# Tuning a helical minibinder against an ARM repeat-containing protein

The starting design is a 71-residue minibinder that lays its second and fourth helices against an ARM repeat-containing protein from Dikarya.

Target: MPAAHNAPQVADAILGNEMFTHYDRPRIANLCEKAGLMQRALEQYEDLADIKRVIVHATTFPVEWLTNYFSCLTTEQSMACLQEMLRVNIRQNLQVVIQIATKYSDILGPVKLIEMLESYKTFEGVYYYLGSIANLSTDPEVHFKYIQAATRTGQIREVERIC

Starting binder: SEEIKEKLKNKKYRREFYDALSKLIEETGSERLYRRFDRKLKKFDEMDPDEVLEEAQEILEDVLEFIAENN

Modelled complex:
């Protein structure tokens, strides 16, 4: 069906241009989601359930935009979203999750982020996240977890540098 | 939105707004959407800013529904 091949791009441009800034936001968000305009839907949604449903399409967003989007979320919302991204498609979303976890590490808490990654059995994720913060931490729990993750992923050479 | 209502008093901005909505409908290729909004768009210059924004929202909603049905 060739009828709509440019309409999504025009709709995206209109919404991104903020030309229509006063409209029924929940209605527009739902329609954007159904139309595949996930970034525009995410910009409009305010309820956590709606945000979680859309944010799992993380690879369809500009990575820098999505990372900065988390600055608008509470700690509880951020953790819920990161967990949902891992739950739905860990192989697709892990890299973005690690980038966000690294940027917001101090706010979200390294221990909670490690526990989240471990709960989804992504020891590679634990290794790369902890590698990003290991030189900045004096917490023995962080260093222990880094060693453990490196052992499980075969990256023992990096761990020797810290220990 | 109050800023956009003020901008809609400007003829150049109002024309840009009309062009965007007209292009949106055109890009659907839908004769039904064209027929539904053609008369309303011809009266665009006669609408006050609140009417323009309400109509624009209706057009956007219908186009998004069309896209969703044809994805």
């Amino acid at each position: 069906m060739p009828a709509a091949h440019n309409a999504p791009q025009v709709a995206d441009a209109i919404l991104g241009n903020e030309m229509f800034t006063h409209y029924d936001r929940p209605r527009i968000a739902n329609l954007c989601e159904k139309a595949g305009l996930m970034q525009r839907a995410l910009e409009q949604y305010e309820d956590l359930a709606d945000i979680k449903r859309v944010i799992v399409h993380a690879t369809t967003f500009p990575v820098e935009w999505l990372t900065n989007y988390f600055s608008c979320l509470t700690t509880e919302q951020s953790m819920a979203c990161l967990q949902e991204m891992l739950r739905v498609n860990i192989r697709q979303n892990l890299q973005v999750v690690i980038q966000i976890a690294t940027k917001y590490s101090d706010i979200l808490g390294p221990v909670k982020l490690i526990e989240m990654l471990e709960s989804y059995k992504t020891f590679e994720g634990v290794y790369y996240y902890l590698g990003s913060i290991a030189n900045l931490s004096t917490d023995p729990e962080v260093h222990f977890k880094y060693i453990q993750a490196a052992t499980r992923t075969g990256q023992i050479r990096e761990v020797e540098r810290i220990c | 939105s109050e800023e956009i209502k003020e901008k809609l008093k400007n003829k150049k901005y109002r024309r840009e707004f009309y062009d965007a909505l007209s292009k949106l409908i055109e890009e659907t290729g839908s004769e039904r959407l064209y027929r539904r909004f053609d008369r309303k768009l011809k009266k665009f210059d006669e609408m006050d800013p609140d009417e323009v924004l309400e109509e624009a929202q209706e057009i956007l909603e219908d186009v998004l529904e069309f896209i969703a049905e044809n994805n």

Binder helix 2 lies along the target's Asn6, Ala7, Val10, Ala11 and Ile14 and reaches its Met19 and Phe20. Helix 4 covers the target's Phe20, Tyr23, Arg27, Ile28 and Leu31. Below, target residues are labelled as such, and all others belong to the binder.

Nothing here is measured in a laboratory: every structure and outcome is a computed prediction. Each trial mutates the baseline, the best design so far.

## Trial 1: Glu27Phe + Phe66Met

Judged against the baseline, Glu27Phe + Phe66Met confers greatly diminished predicted binding. In helix 2, Glu27 hydrogen-bonds to target Asn6 and rests on target Ala7 and Val10. Phe27 keeps a backbone hydrogen bond but leaves Ala7, while Met66 loses the hold Phe66 has on target Ala4. The binder shifts, and either mutation could be responsible.

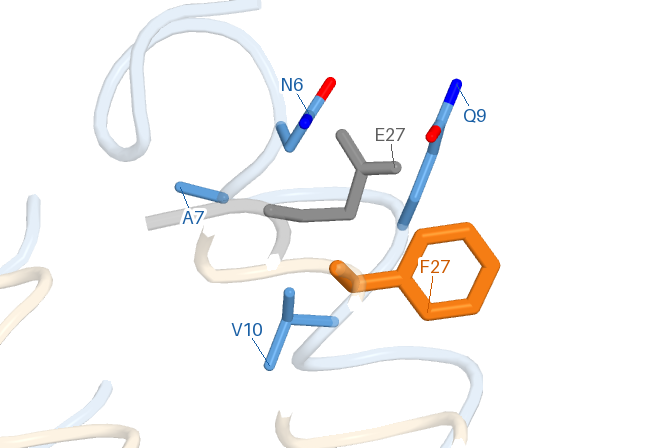
Glu27Phe beside target Asn6, Ala7 and Val10, with the old side chain gray, the new one orange and target residues blue. Only one of the repeated predictions is pictured each time, with dashes for its possible hydrogen bonds; the text counts only contacts that most of the models share.

## Trial 2: Gln57Tyr + Ala68Glu

After Gln57Tyr + Ala68Glu, the predicted affinity is much lower. Both positions lie in helix 4. Tyr57 meets target Tyr23, as glutamine does, but Glu68 gives up alanine's contact with target Lys34. A nearby opposite charge does not guarantee a salt bridge.

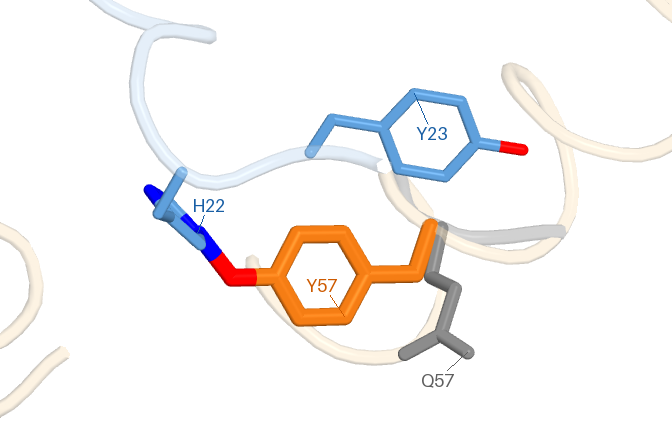
Gln57Tyr near target His22 and Tyr23, with the old binder superposed on the new pose.

## Trial 3: Phe17His + Glu27Asp

Introduced into the binder, Phe17His + Glu27Asp gives a severely compromised computed affinity. His17 still touches target Met19 and Phe20. Asp27 retains only a backbone hydrogen bond to target Asn6, perhaps because it is too short to lie across target Ala7 and Val10. The pose also moves.

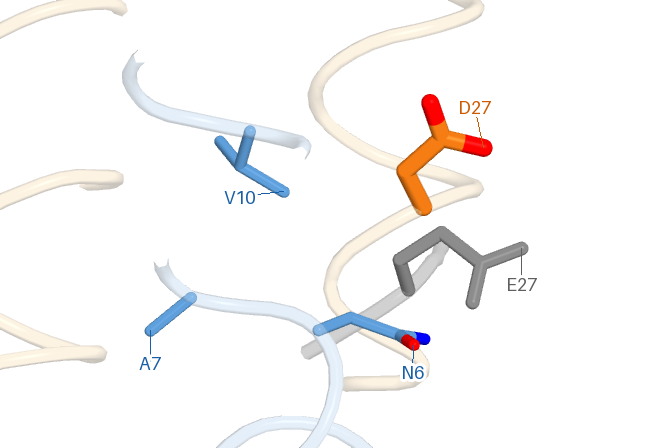
Glu27Asp with target Asn6, Ala7 and Val10.

## Trial 4: Leu24Gln + Ala68Tyr

The Leu24Gln + Ala68Tyr variant, modelled with the target, is seemingly a far weaker binder. Leu24 fills a nonpolar patch of target Val10, Ala11 and Ile14, of which polar Gln24 reaches only Ile14. Tyr68 preserves contact with target Lys34, so position 24 is the likelier cause.

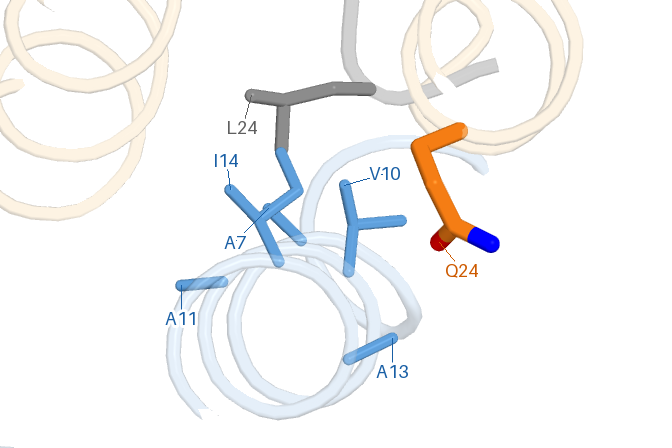
Leu24Gln among target Ala7, Val10, Ala11 and Ile14.

## Trial 5: Ala20Met + Thr28Val

Against the baseline, Ala20Met + Thr28Val confers diminished predicted binding. Met20 trades target Ile14 for target Phe20. Val28 settles on target Val10, whereas threonine only grazes the target, and Glu27 loses its hydrogen bond to target Asn6. The added hydrophobicity appears to rearrange helix 2's contacts without improving them.

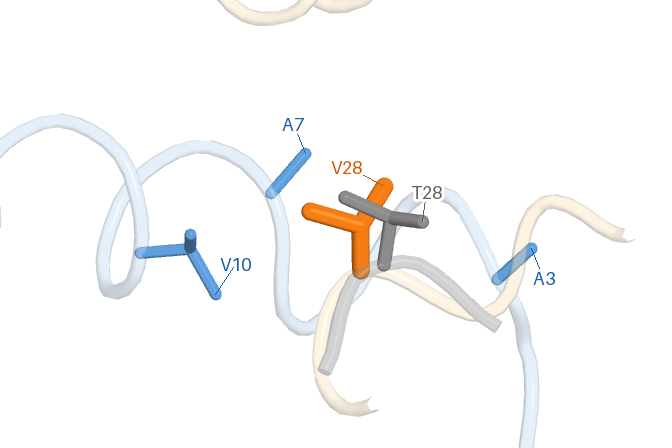
Thr28Val near target Ala3, Ala7 and Val10, with the old binder overlaid on the new pose.

## Trial 6: Ala56Thr + Leu60Lys

After Ala56Thr + Leu60Lys, the expected affinity is much lower. Ala56 and Leu60 both press on target Phe20 from helix 4, and Leu60 also meets target Ile28. Thr56 only brushes Phe20. Lys60 instead touches target Ile14 and hydrogen-bonds to the Phe20 backbone, probably poor compensation for placing a charge among nonpolar groups.

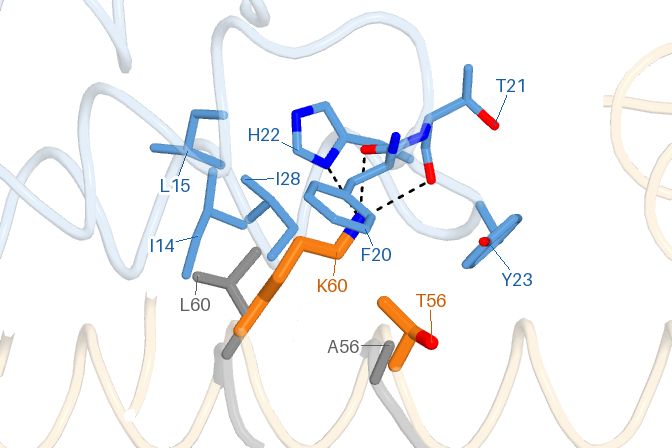
Leu60Lys and Ala56Thr with target Ile14, Phe20, Tyr23 and Ile28.

## Trial 7: Phe17Glu + Glu27Ala

Introduced together, Phe17Glu + Glu27Ala gives a roughly conserved predicted affinity, and the baseline stands. Glu17 maintains contact with target Met19 and Phe20 and adds a hydrogen bond to target Tyr23. Ala27 loses the bond to target Asn6 but, unlike Phe27 or Asp27, stays on both target Ala7 and Val10. That packing may matter more than the bond, although the mutations could also offset each other.

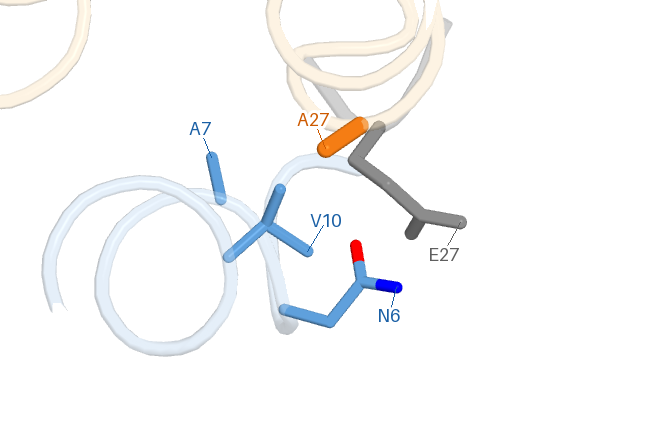
Glu27Ala facing target Asn6, Ala7 and Val10.

## Trial 8: Leu60Gln

The modelled Leu60Gln variant is seemingly a much weaker binder. Glutamine still touches target Phe20 but loses target Ile28. This single mutation suggests that the site needs a hydrophobic side chain, which also fits the lysine result.

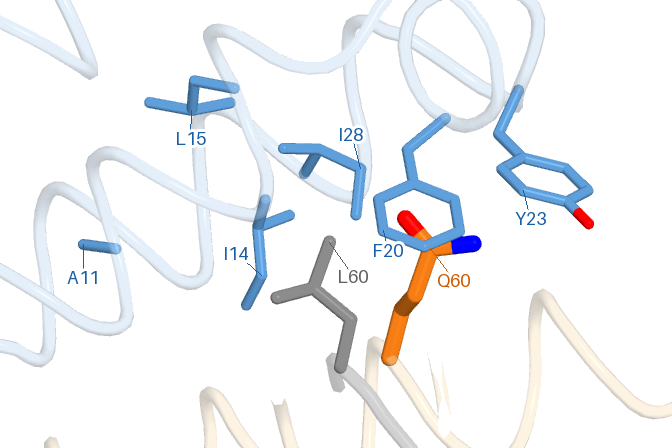
Leu60Gln amid target Ile14, Leu15, Phe20 and Ile28.

## Trial 9: Glu16Arg + Gln57Glu

Judged against the baseline, Glu16Arg + Gln57Glu confers improved predicted binding. Glu16 has no stable contact, and Arg16 only skims target Met19. Glu57 stays on target Tyr23 and gains a hydrogen bond to the backbone of target Asp24, a natural role for a carboxylate. Asn71 also bonds to the backbone of target Lys34. The credit cannot be divided, and both mutations enter the baseline.

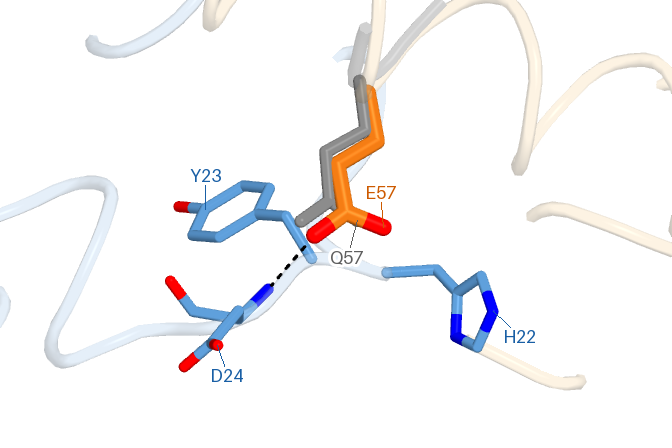
Gln57Glu beside target His22, Tyr23 and Asp24.

## Trial 10: Glu65Lys

After Glu65Lys, the computed affinity is lower. Both side chains lie against target Leu31, but lysine brings a positive charge close to target Arg27, with which Glu65 forms a salt bridge in the starting design. Repulsion is the likely explanation.

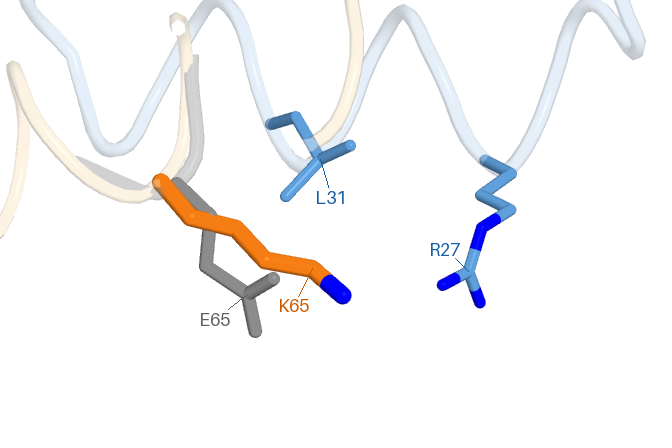
Glu65Lys with target Arg27 and Leu31.

## Trial 11: Ile67Met

Introduced alone, Ile67Met gives a badly compromised predicted affinity. Near the end of helix 4, isoleucine fits against target Ala7, Pro8 and Ala35. Methionine keeps these and adds target Ala11 and Leu37, while Ala68 leaves target Ala35. The contacts do not readily explain so large a loss.

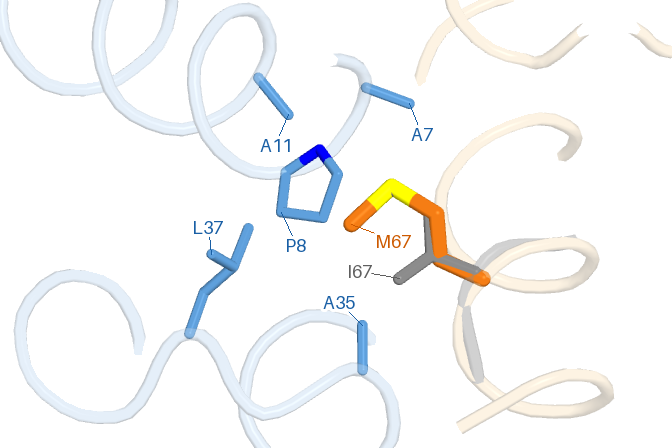
Ile67Met among target Ala7, Pro8, Ala11, Ala35 and Leu37.

## Trial 12: Lys23Ala + Ala56Leu

In the model, the Lys23Ala + Ala56Leu variant is seemingly a far weaker binder. Lysine's long side chain rests on target Val10, which alanine fails to reach. Leu56 still meets target Phe20, but may crowd it. Either change could contribute.

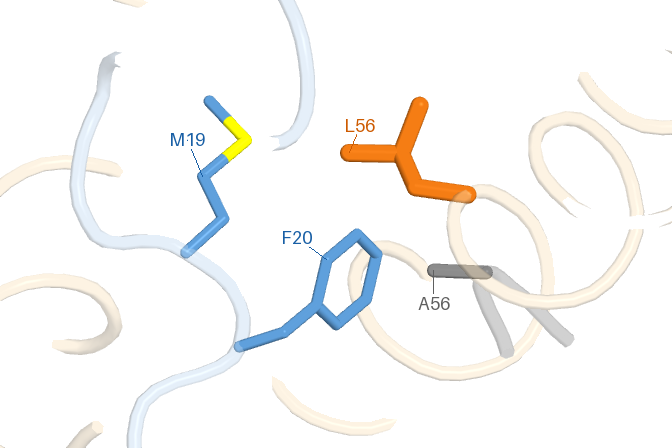
Ala56Leu next to target Met19 and Phe20.

## Trial 13: Thr28Val

Relative to the baseline, Thr28Val confers sharply diminished predicted binding. Thr28 only lightly touches target Ala4 and Ala7. With valine, a backbone hydrogen bond forms to target Ala4, but Ala20 loses target Ile14 and Met19, and Glu27 loses target Ala7. Replacing the hydroxyl with a methyl may unseat helix 2.

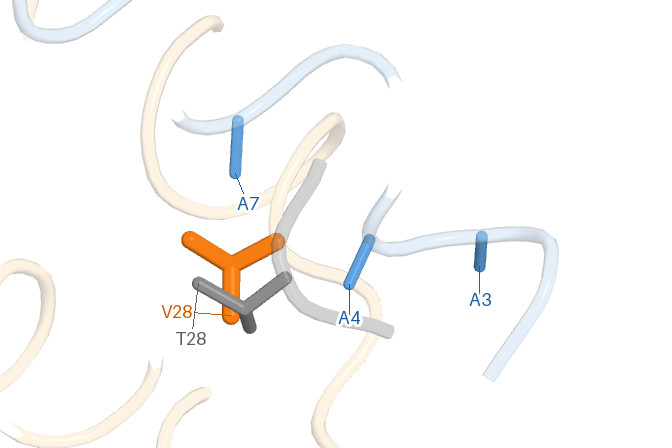
Thr28Val near target Ala3, Ala4 and Ala7.

## Trial 14: Ala56Val

After Ala56Val, the predicted affinity is much lower. Valine still contacts target Phe20, but neighboring Leu60 no longer does, and Lys23 leaves target Val10. Threonine, leucine and valine are all larger than alanine, so limited room is a consistent explanation, though only valine is tested alone.

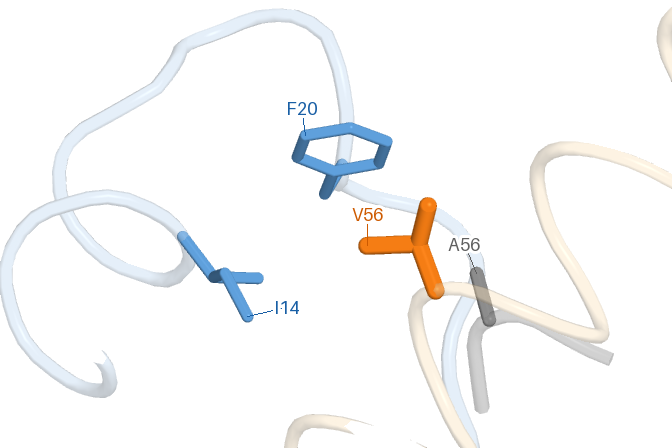
Ala56Val with target Ile14 and Phe20.

## Trial 15: Ala20Tyr + Glu57Trp

Introduced into the binder, Ala20Tyr + Glu57Trp gives a severely compromised expected affinity. Large rings replace an alanine lying against target Ile14 and Met19 and the glutamate bonded to target Asp24. Crowding is plausible, but the model cannot place this binder reliably, so its contacts are unknown.

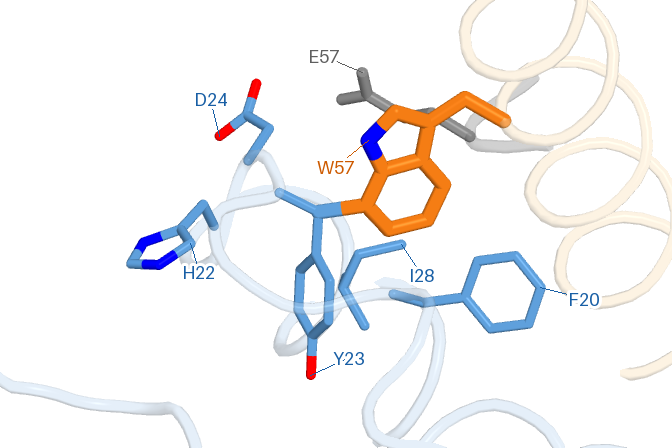
Glu57Trp near target Phe20, His22, Tyr23, Asp24 and Ile28.

## Trial 16: Glu54Asp

The Glu54Asp variant, modelled in complex, is seemingly a stronger binder. Glu54, in helix 4, has no lasting target contact, whereas Asp54 hydrogen-bonds to target His22. The shorter side chain probably holds the same charge in a better position. This mutation is retained.

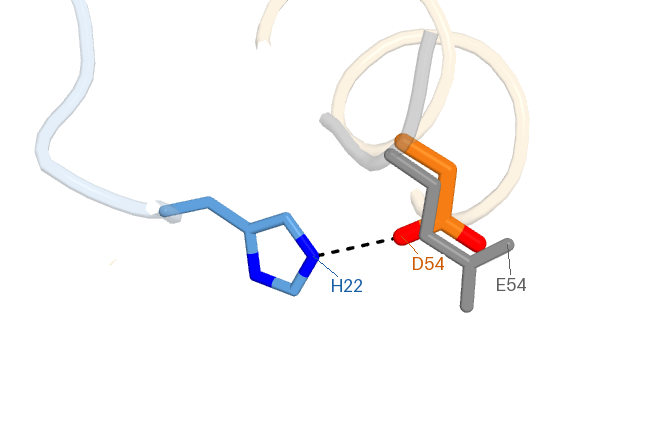
Glu54Asp beside target His22.

## The final design

The best design carries Glu16Arg + Glu54Asp + Gln57Glu. It is predicted to bind better than the start, with a confidently modelled interface.

Final binder: SEEIKEKLKNKKYRRRFYDALSKLIEETGSERLYRRFDRKLKKFDEMDPDEVLDEAEEILEDVLEFIAENN

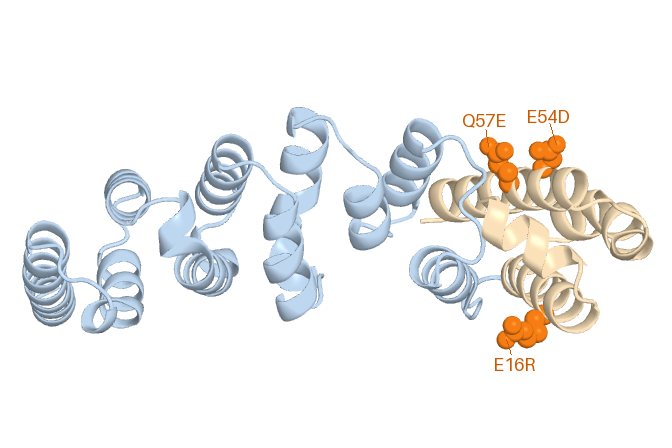
The final complex, with the target pale blue, the binder pale orange and the side chains changed from the start as orange spheres.

## What this target wants

The predictions favor a closely fitted nonpolar core. Leu60 covers target Phe20 and Ile28, Leu24 covers target Val10, Ala11 and Ile14, and Ile67 meets target Ala7, Pro8 and Ala35. Position 56 does best as alanine, and Thr28 is worth keeping. With less direct evidence, the same holds for Ala20, Lys23 and Ala68. Position 27 seems to need a side chain that lies on both target Ala7 and Val10.

Around this core, the predictions favor well-placed acidic groups: Asp54 at target His22, Glu57 (tested only alongside Arg16) at the target Asp24 backbone, and Glu61 and Glu65 at target Arg27.

They disfavor polar residues at position 60 and probably 24, extra bulk at 56 and probably 20, methionine at 67, and positive charge beside target Arg27.